# Mutating a nanobody against an S1 motif protein

The surface this nanobody covers, on an S1 motif domain-containing protein from Actinomycetes, is a patch of strands and loops where exposed hydrophobic side chains lie among arginines and acidic residues. All structures and binding changes described here are computed predictions, not measurements.

Target sequence: MTPWQEFFEAHAEGSVLDGVVARVLPFGAFVEVADGIHGLLVTDAAPEAGTRLPVRIEAIDVERRRFSLVKA

Starting nanobody: QVQLVESGGGLVQAGGSLRLSCAASESLFSADAIGWFRQAPGPEREFVATILWLGGRTYYRNSVKGRFTISRDNAKNTVYLQMNNMKPEDTAVYYCAAFLIDGSRNDDSADYWGQGTQVTVSS

The two are predicted to dock like this:
Amino acid sequence: MTPWQEFFEAHAEGSVLDGVVARVLPFGAFVEVADGIHGLLVTDAAPEAGTRLPVRIEAIDVERRRFSLVKA
Amino acid sequence: QVQLVESGGGLVQAGGSLRLSCAASESLFSADAIGWFRQAPGPEREFVATILWLGGRTYYRNSVKGRFTISRDNAKNTVYLQMNNMKPEDTAVYYCAAFLIDGSRNDDSADYWGQGTQVTVSS
């Protein structure tokens, strides 16, 4: 079982996670929520890279190993 | 080959409409976000709109909300920017851009850029 499979078996849409901002974007941020596992946070007020913040999983695409986040 | 190819630029009168297309190679179609930026005469390239792969969620710069709409056609691997009620200040080179979660960049610039397409709005 891959780390991605283990992650998505443990979490679902609506799960709240601690994340660390990995990269700020003009429309949000990529946020690391587990080792090597990132989600895309859409916000007009992303904190700087390295900041830890609670995030909530908004949507998951298990096949493509993608998920989106909102601030929790 | 990793490519983003813009088309649909041109000359339009104020109040008119244009639709830009960004054809993405198959490897970029699954990018985490594809968006549009523009560069007017001057140094700064500014964010215009983005669409997320997942859920089709969109985000716009405030000055284009209500006038521009970003969308995607998964069958054609293409992202569109529909620009309505255009104004002279929309005159710029418009660039398609892709953001990848596993890309190598650590700044707010895109991982891949298209060549750009000129949009000119005459008064």

Numbering is sequential along each chain rather than by an antibody scheme, and residues belong to the binder unless identified as the target's. Each variant is made from the current lead, initially the starting nanobody.

## D107T

Against the current lead, D107T is predicted to leave binding about unchanged. In CDR3, Asp107 has a backbone hydrogen bond with target Arg23, which threonine only grazes. That bond appears dispensable, and the lead stays as it is.

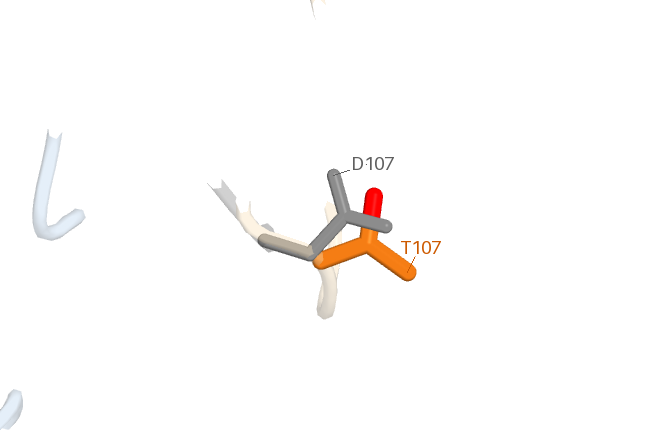
D107T, with the old side chain gray and the new one orange; target residues, blue in close-ups, are too distant to be drawn here. These views use one predicted model apiece and draw its polar contacts as dashes; the text counts only contacts that most of the models share.

## T50E + N106Y + D108Y

This variant is predicted to perform far worse than the current lead and is dropped. Thr50 in CDR2 rests against target Phe27, while Asn106 and Asp108 in CDR3 only skim the surface. The variant cannot be placed reliably, so its contacts are unknown. A charge beside Phe27 or the bulk of two tyrosines could be responsible.

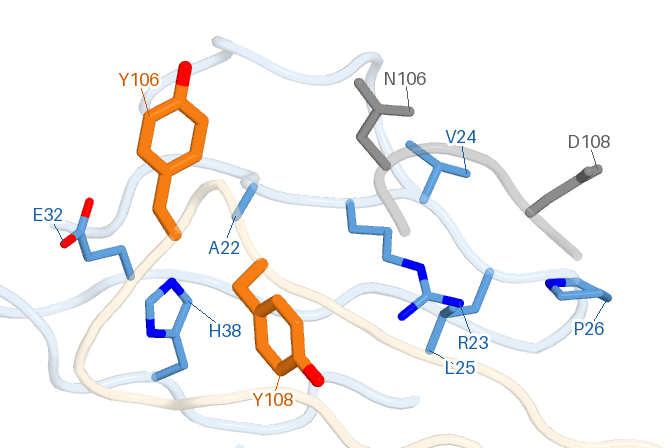
N106Y and D108Y laid onto the lead's pose, with target residues including Arg23, Val24, Leu25 and Pro26.

## L54I + F99L + R105K

Together, these mutations neither help nor hurt modelled binding and are not kept. In CDR2, Ile54 trades target Ile60 and Ser68 for Arg66. In CDR3, Leu99 trades target Pro26 for Leu40, and Lys105 avoids the like-charge approach of Arg105 to target Arg23. The binder shifts, and gains may offset losses.

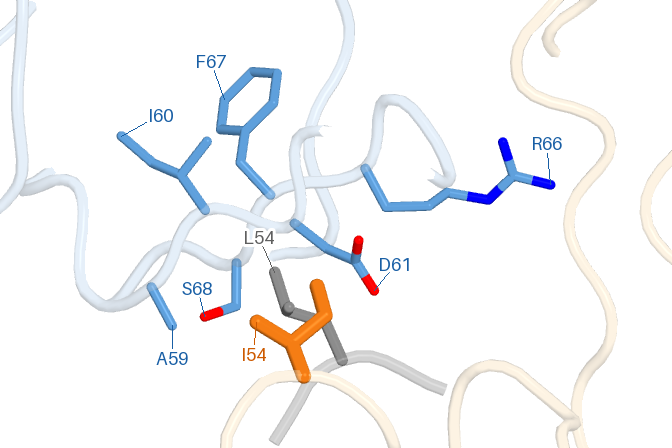
L54I among target Ala59, Ile60, Asp61, Arg66, Phe67 and Ser68.

## R57M

After R57M, predicted affinity is about the same, so the lead stands. Methionine gives up this CDR2 arginine's salt bridge with target Glu58 and its packing against target Val42, suggesting that neither contributes much. Salt bridges often barely repay the cost of shedding water.

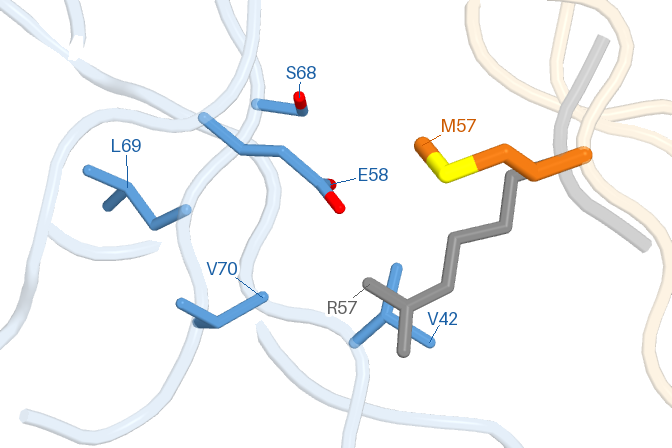
R57M with target Val42, Glu58, Ser68, Leu69 and Val70.

## F29Y + R57K + S109A

This variant is expected to bind more tightly and becomes the current lead. Lys57 keeps the salt bridge with target Glu58 but leaves target Val42. Ala109 in CDR3 preserves a backbone hydrogen bond with target Arg23, and position 29 in CDR1 makes no lasting contact before or after. These contacts do not explain the gain.

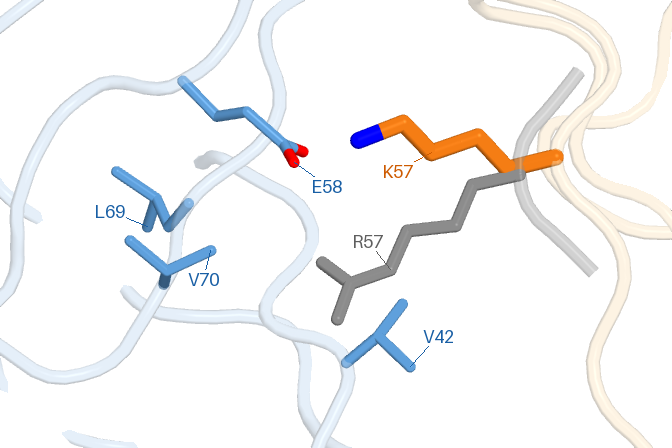
R57K with target Val42, Glu58, Leu69 and Val70.

## W53N + K57R + N106Y

The predicted effect of this combination is unfavorable, and it is set aside. In CDR2, Asn53 loses the packing of Trp53 against target Arg64. Arg57 still pairs with target Glu58, and Tyr106 finds no stable partner. Aromatic rings stack well against arginine, so losing tryptophan may matter, though Asp107 and Ala109 also lose backbone hydrogen bonds with target Arg23.

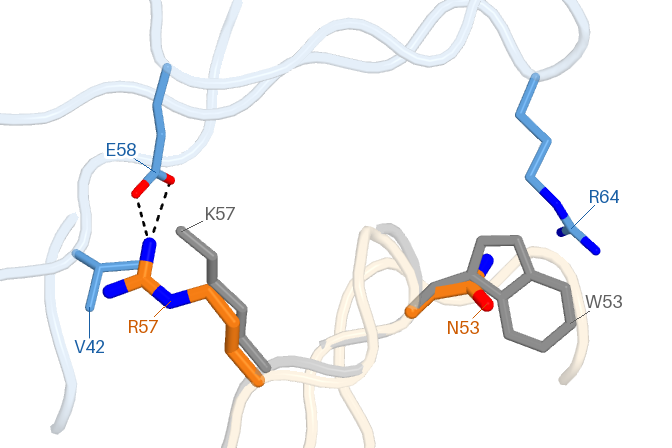
K57R and W53N with target Val42, Glu58 and Arg64.

## L52I + L54A + A110S

These mutations are predicted to make a far better binder, which becomes the current lead. Ile52 in CDR2 holds target Leu40 and adds Val42. Ala54 keeps target Ala59 and Phe67 while exchanging Asp61 and Ser68 for Arg66. Position 110 in CDR3 stays peripheral.

Trp53 now hydrogen-bonds to target Asp61, and Ser30 in CDR1 engages target Arg64 and Arg66. A smaller residue at 54 may let both loops settle closer, but no mutation is tested alone.

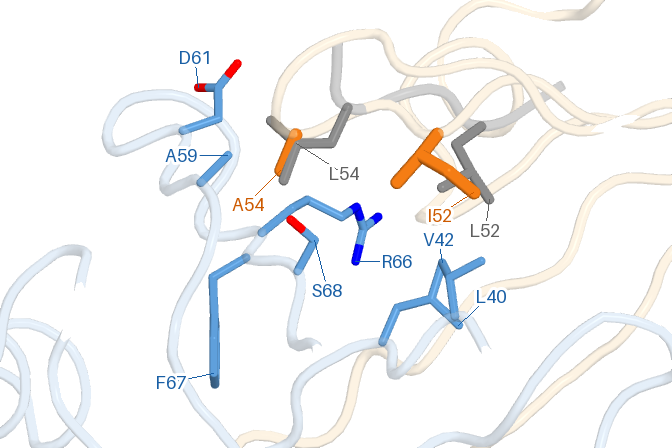
L54A and L52I with target residues including Leu40, Val42, Ala59, Asp61 and Arg66.

## I52L + L100K + D107P

This variant is computed to perform far worse than the current lead and is discarded. Leu52 still reaches target Leu40 and Val42, and Pro107 gains contact with target Arg23, so the contacts offer no clear cause. Lysine at 100, where leucine brushes target Arg66, may be repelled, or proline may strain CDR3.

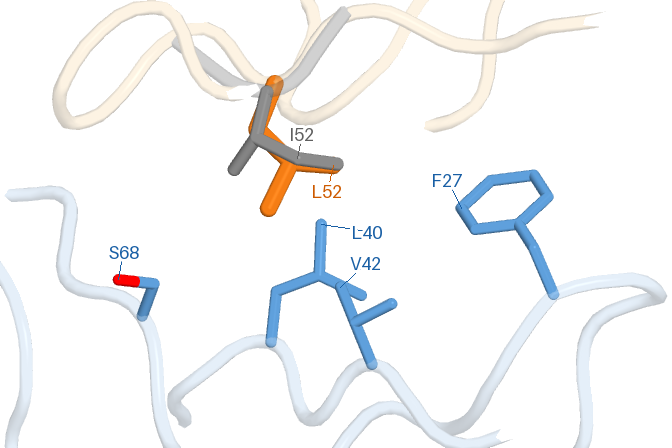
I52L with target Phe27, Leu40, Val42 and Ser68.

## G103Y

G103Y helps predicted binding and is carried forward. Gly103 in CDR3 merely brushes target Gly36. Tyrosine lies against target Trp4 and Arg65, hydrogen-bonding to the former and to the backbone of the latter. Its ring and hydroxyl probably help by extending the interface. Elsewhere, Ala54 gains a backbone hydrogen bond with target Ser68, while Ala109 loses its own with target Arg23.

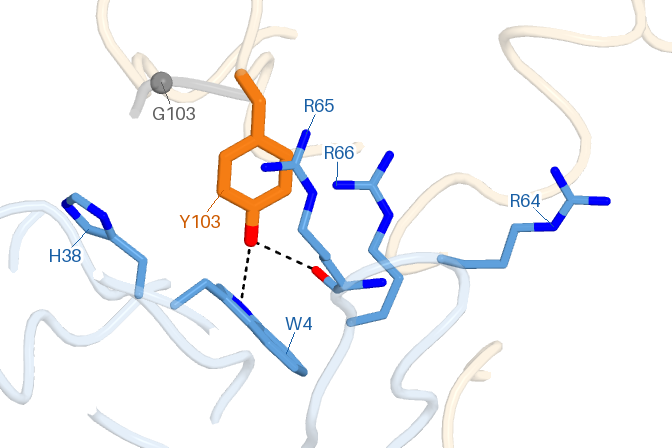
G103Y with target Trp4, His38, Arg64, Arg65 and Arg66.

## Y59T + F99L + S110I

After these mutations, expected affinity is far lower, and the lead is retained. Thr59 in CDR2 still meets target Val42, and Ile110 has no persistent contact. Leu99 exchanges target Phe30 for Leu40, the binder shifts, and Asp32 in CDR1 loses both of those residues. Uncovering Phe30 may be costly, a contact Phe99 lacked when F99L was tolerated earlier.

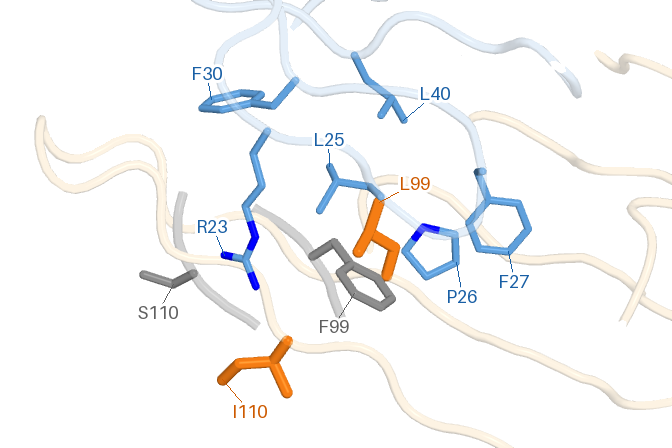
F99L and S110I with target residues including Arg23, Leu25, Phe27, Phe30 and Leu40.

## A54V + Y59D + L100V

This variant is modelled to bind far less tightly and is dropped. Val54 adds target Ile60 but loses the backbone hydrogen bond with target Ser68. Asp59 abandons target Val42, while position 100 remains marginal. Crowding at 54 and a charge near hydrophobic surface are both plausible causes.

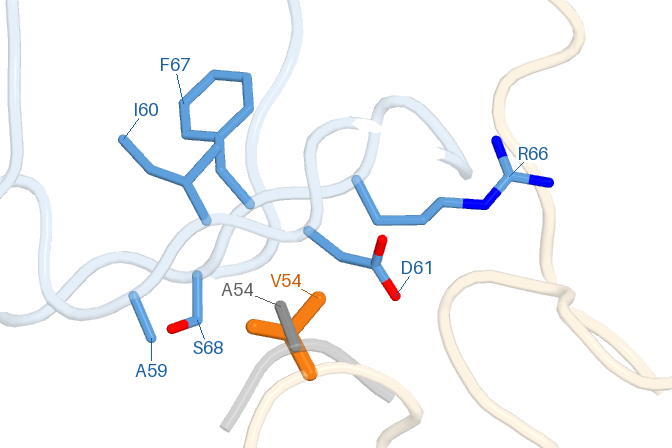
A54V among target Ala59, Ile60, Asp61, Arg66, Phe67 and Ser68.

## G55K + I101T + A109G

The prediction for this set is strongly unfavorable, so the lead stands. In CDR3, Thr101 keeps target Phe30 but loses His38 and a backbone hydrogen bond with Arg66. Gly109 replaces packing against target Arg23 and Phe30 with a backbone hydrogen bond to Arg23. Lys55 in CDR2 finds no steady partner. Thinner nonpolar cover around target Phe30 may explain the loss.

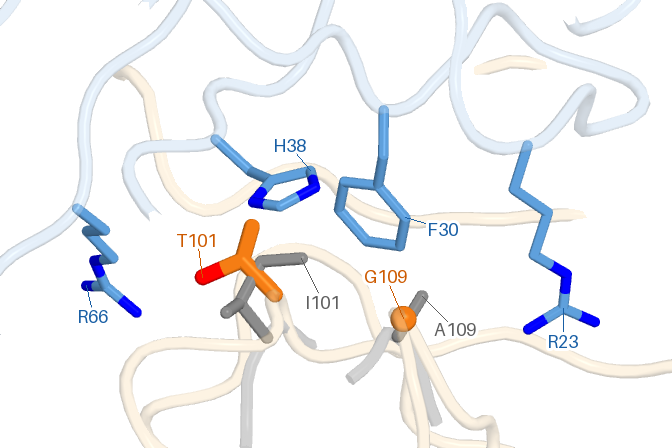
I101T and A109G with target Arg23, Phe30, His38 and Arg66.

## D32S

D32S is predicted to leave a poorer binder and is not kept. Asp32 touches target Phe30, Leu40 and Arg66, forming a salt bridge with the arginine, whereas serine retains only Phe30. This single change suggests that aspartate's charge and reach matter here.

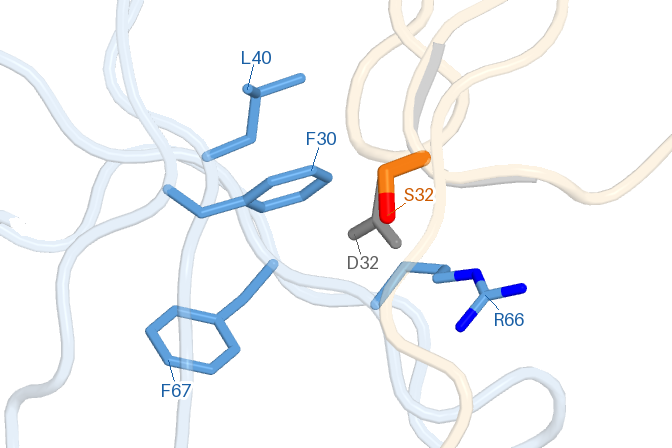
D32S with target Phe30, Leu40, Arg66 and Phe67.

## A54W + Y103M + S110N

This variant is expected to perform far worse than the current lead and is discarded. Trp54 reaches target Arg64 but loses Ala59 and the hydrogen bond with Ser68. Met103 still touches target Trp4 but lacks tyrosine's hydrogen bonds, and Asn110 stays peripheral. Bulk at 54 and lost polar contacts at 103 may both contribute.

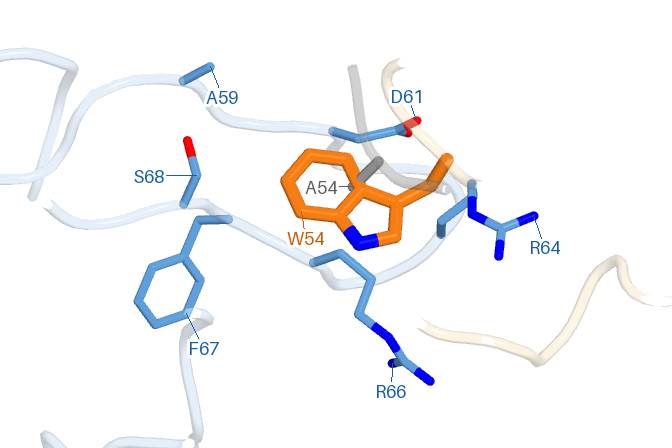
A54W, with the old binder laid onto the new pose, near target residues including Ala59, Arg64, Arg66 and Ser68.

## S30P + F99R + D111E

This combination greatly hurts predicted binding and is rejected. No dependable pose emerges, so only the old contacts offer clues. Arginine puts a charge where Phe99 meets target Leu25, Phe27 and Phe30. Proline may disturb Ser30's backbone hydrogen bond with target Arg66, and glutamate lengthens the CDR3 side chain paired with target Arg23.

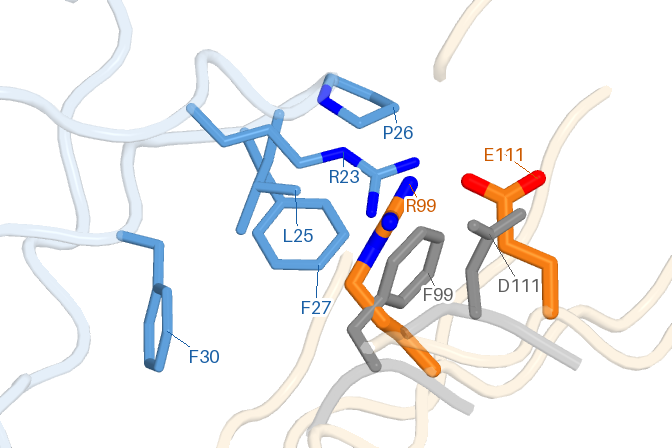
F99R and D111E with target Arg23, Leu25, Pro26, Phe27 and Phe30.

## F99L + I101V + D107E

After these mutations, computed affinity is far lower, and the lead is unchanged. Leu99 again leaves target Phe30 for Leu40, while Val101 loses target His38 and the backbone hydrogen bond with Arg66. Glu107 picks up target Phe30 and hydrogen-bonds to His38, apparently too little to compensate for trimming two hydrophobic side chains.

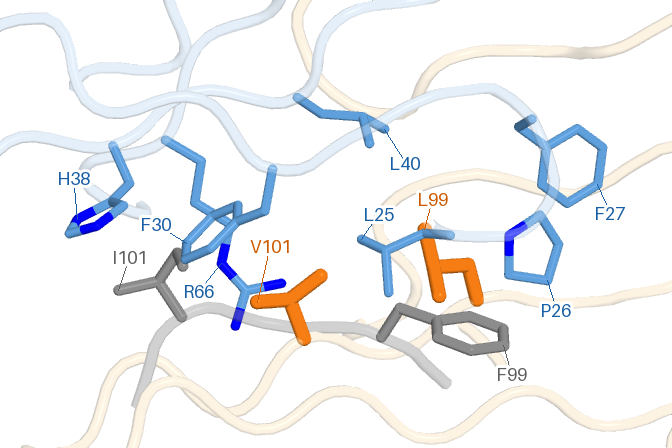
F99L and I101V with target residues including Phe27, Phe30, His38, Leu40 and Arg66.

## What this target wants from a binder

The best design is the G103Y variant, which carries F29Y + L52I + L54A + R57K + G103Y + S109A + A110S and is predicted to bind far better than the starting nanobody.

Final sequence: QVQLVESGGGLVQAGGSLRLSCAASESLYSADAIGWFRQAPGPEREFVATIIWAGGKTYYRNSVKGRFTISRDNAKNTVYLQMNNMKPEDTAVYYCAAFLIDYSRNDDASDYWGQGTQVTVSS

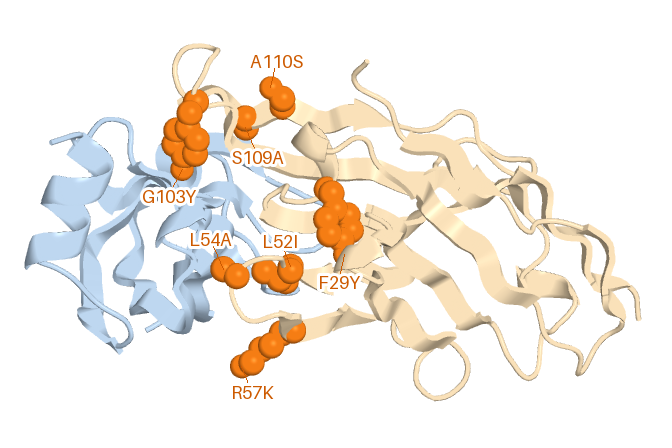
The final complex, with the target pale blue, the binder pale orange and side chains that differ from the start as orange spheres.

The predictions favor hydrophobic cover for the target's nonpolar patch. Phe99 and Ile101 share target Phe30, Thr50 and framework Phe47 meet target Phe27, and Ile52 and Tyr59 meet target Val42. They also favor a small residue at 54 beside an aromatic one at 53. These preferences are inferred from contacts and combined mutations.

Single mutations give firmer support to aspartate at 32, paired with target Arg66, and tyrosine at 103, reaching target Trp4 and Arg65. Positions 57 and 107 each tolerate a substitution in the starting design.

The predictions argue against new charges facing the hydrophobic patch, against enlarging Ala54, and against shrinking Phe99 or Ile101 once both cover target Phe30.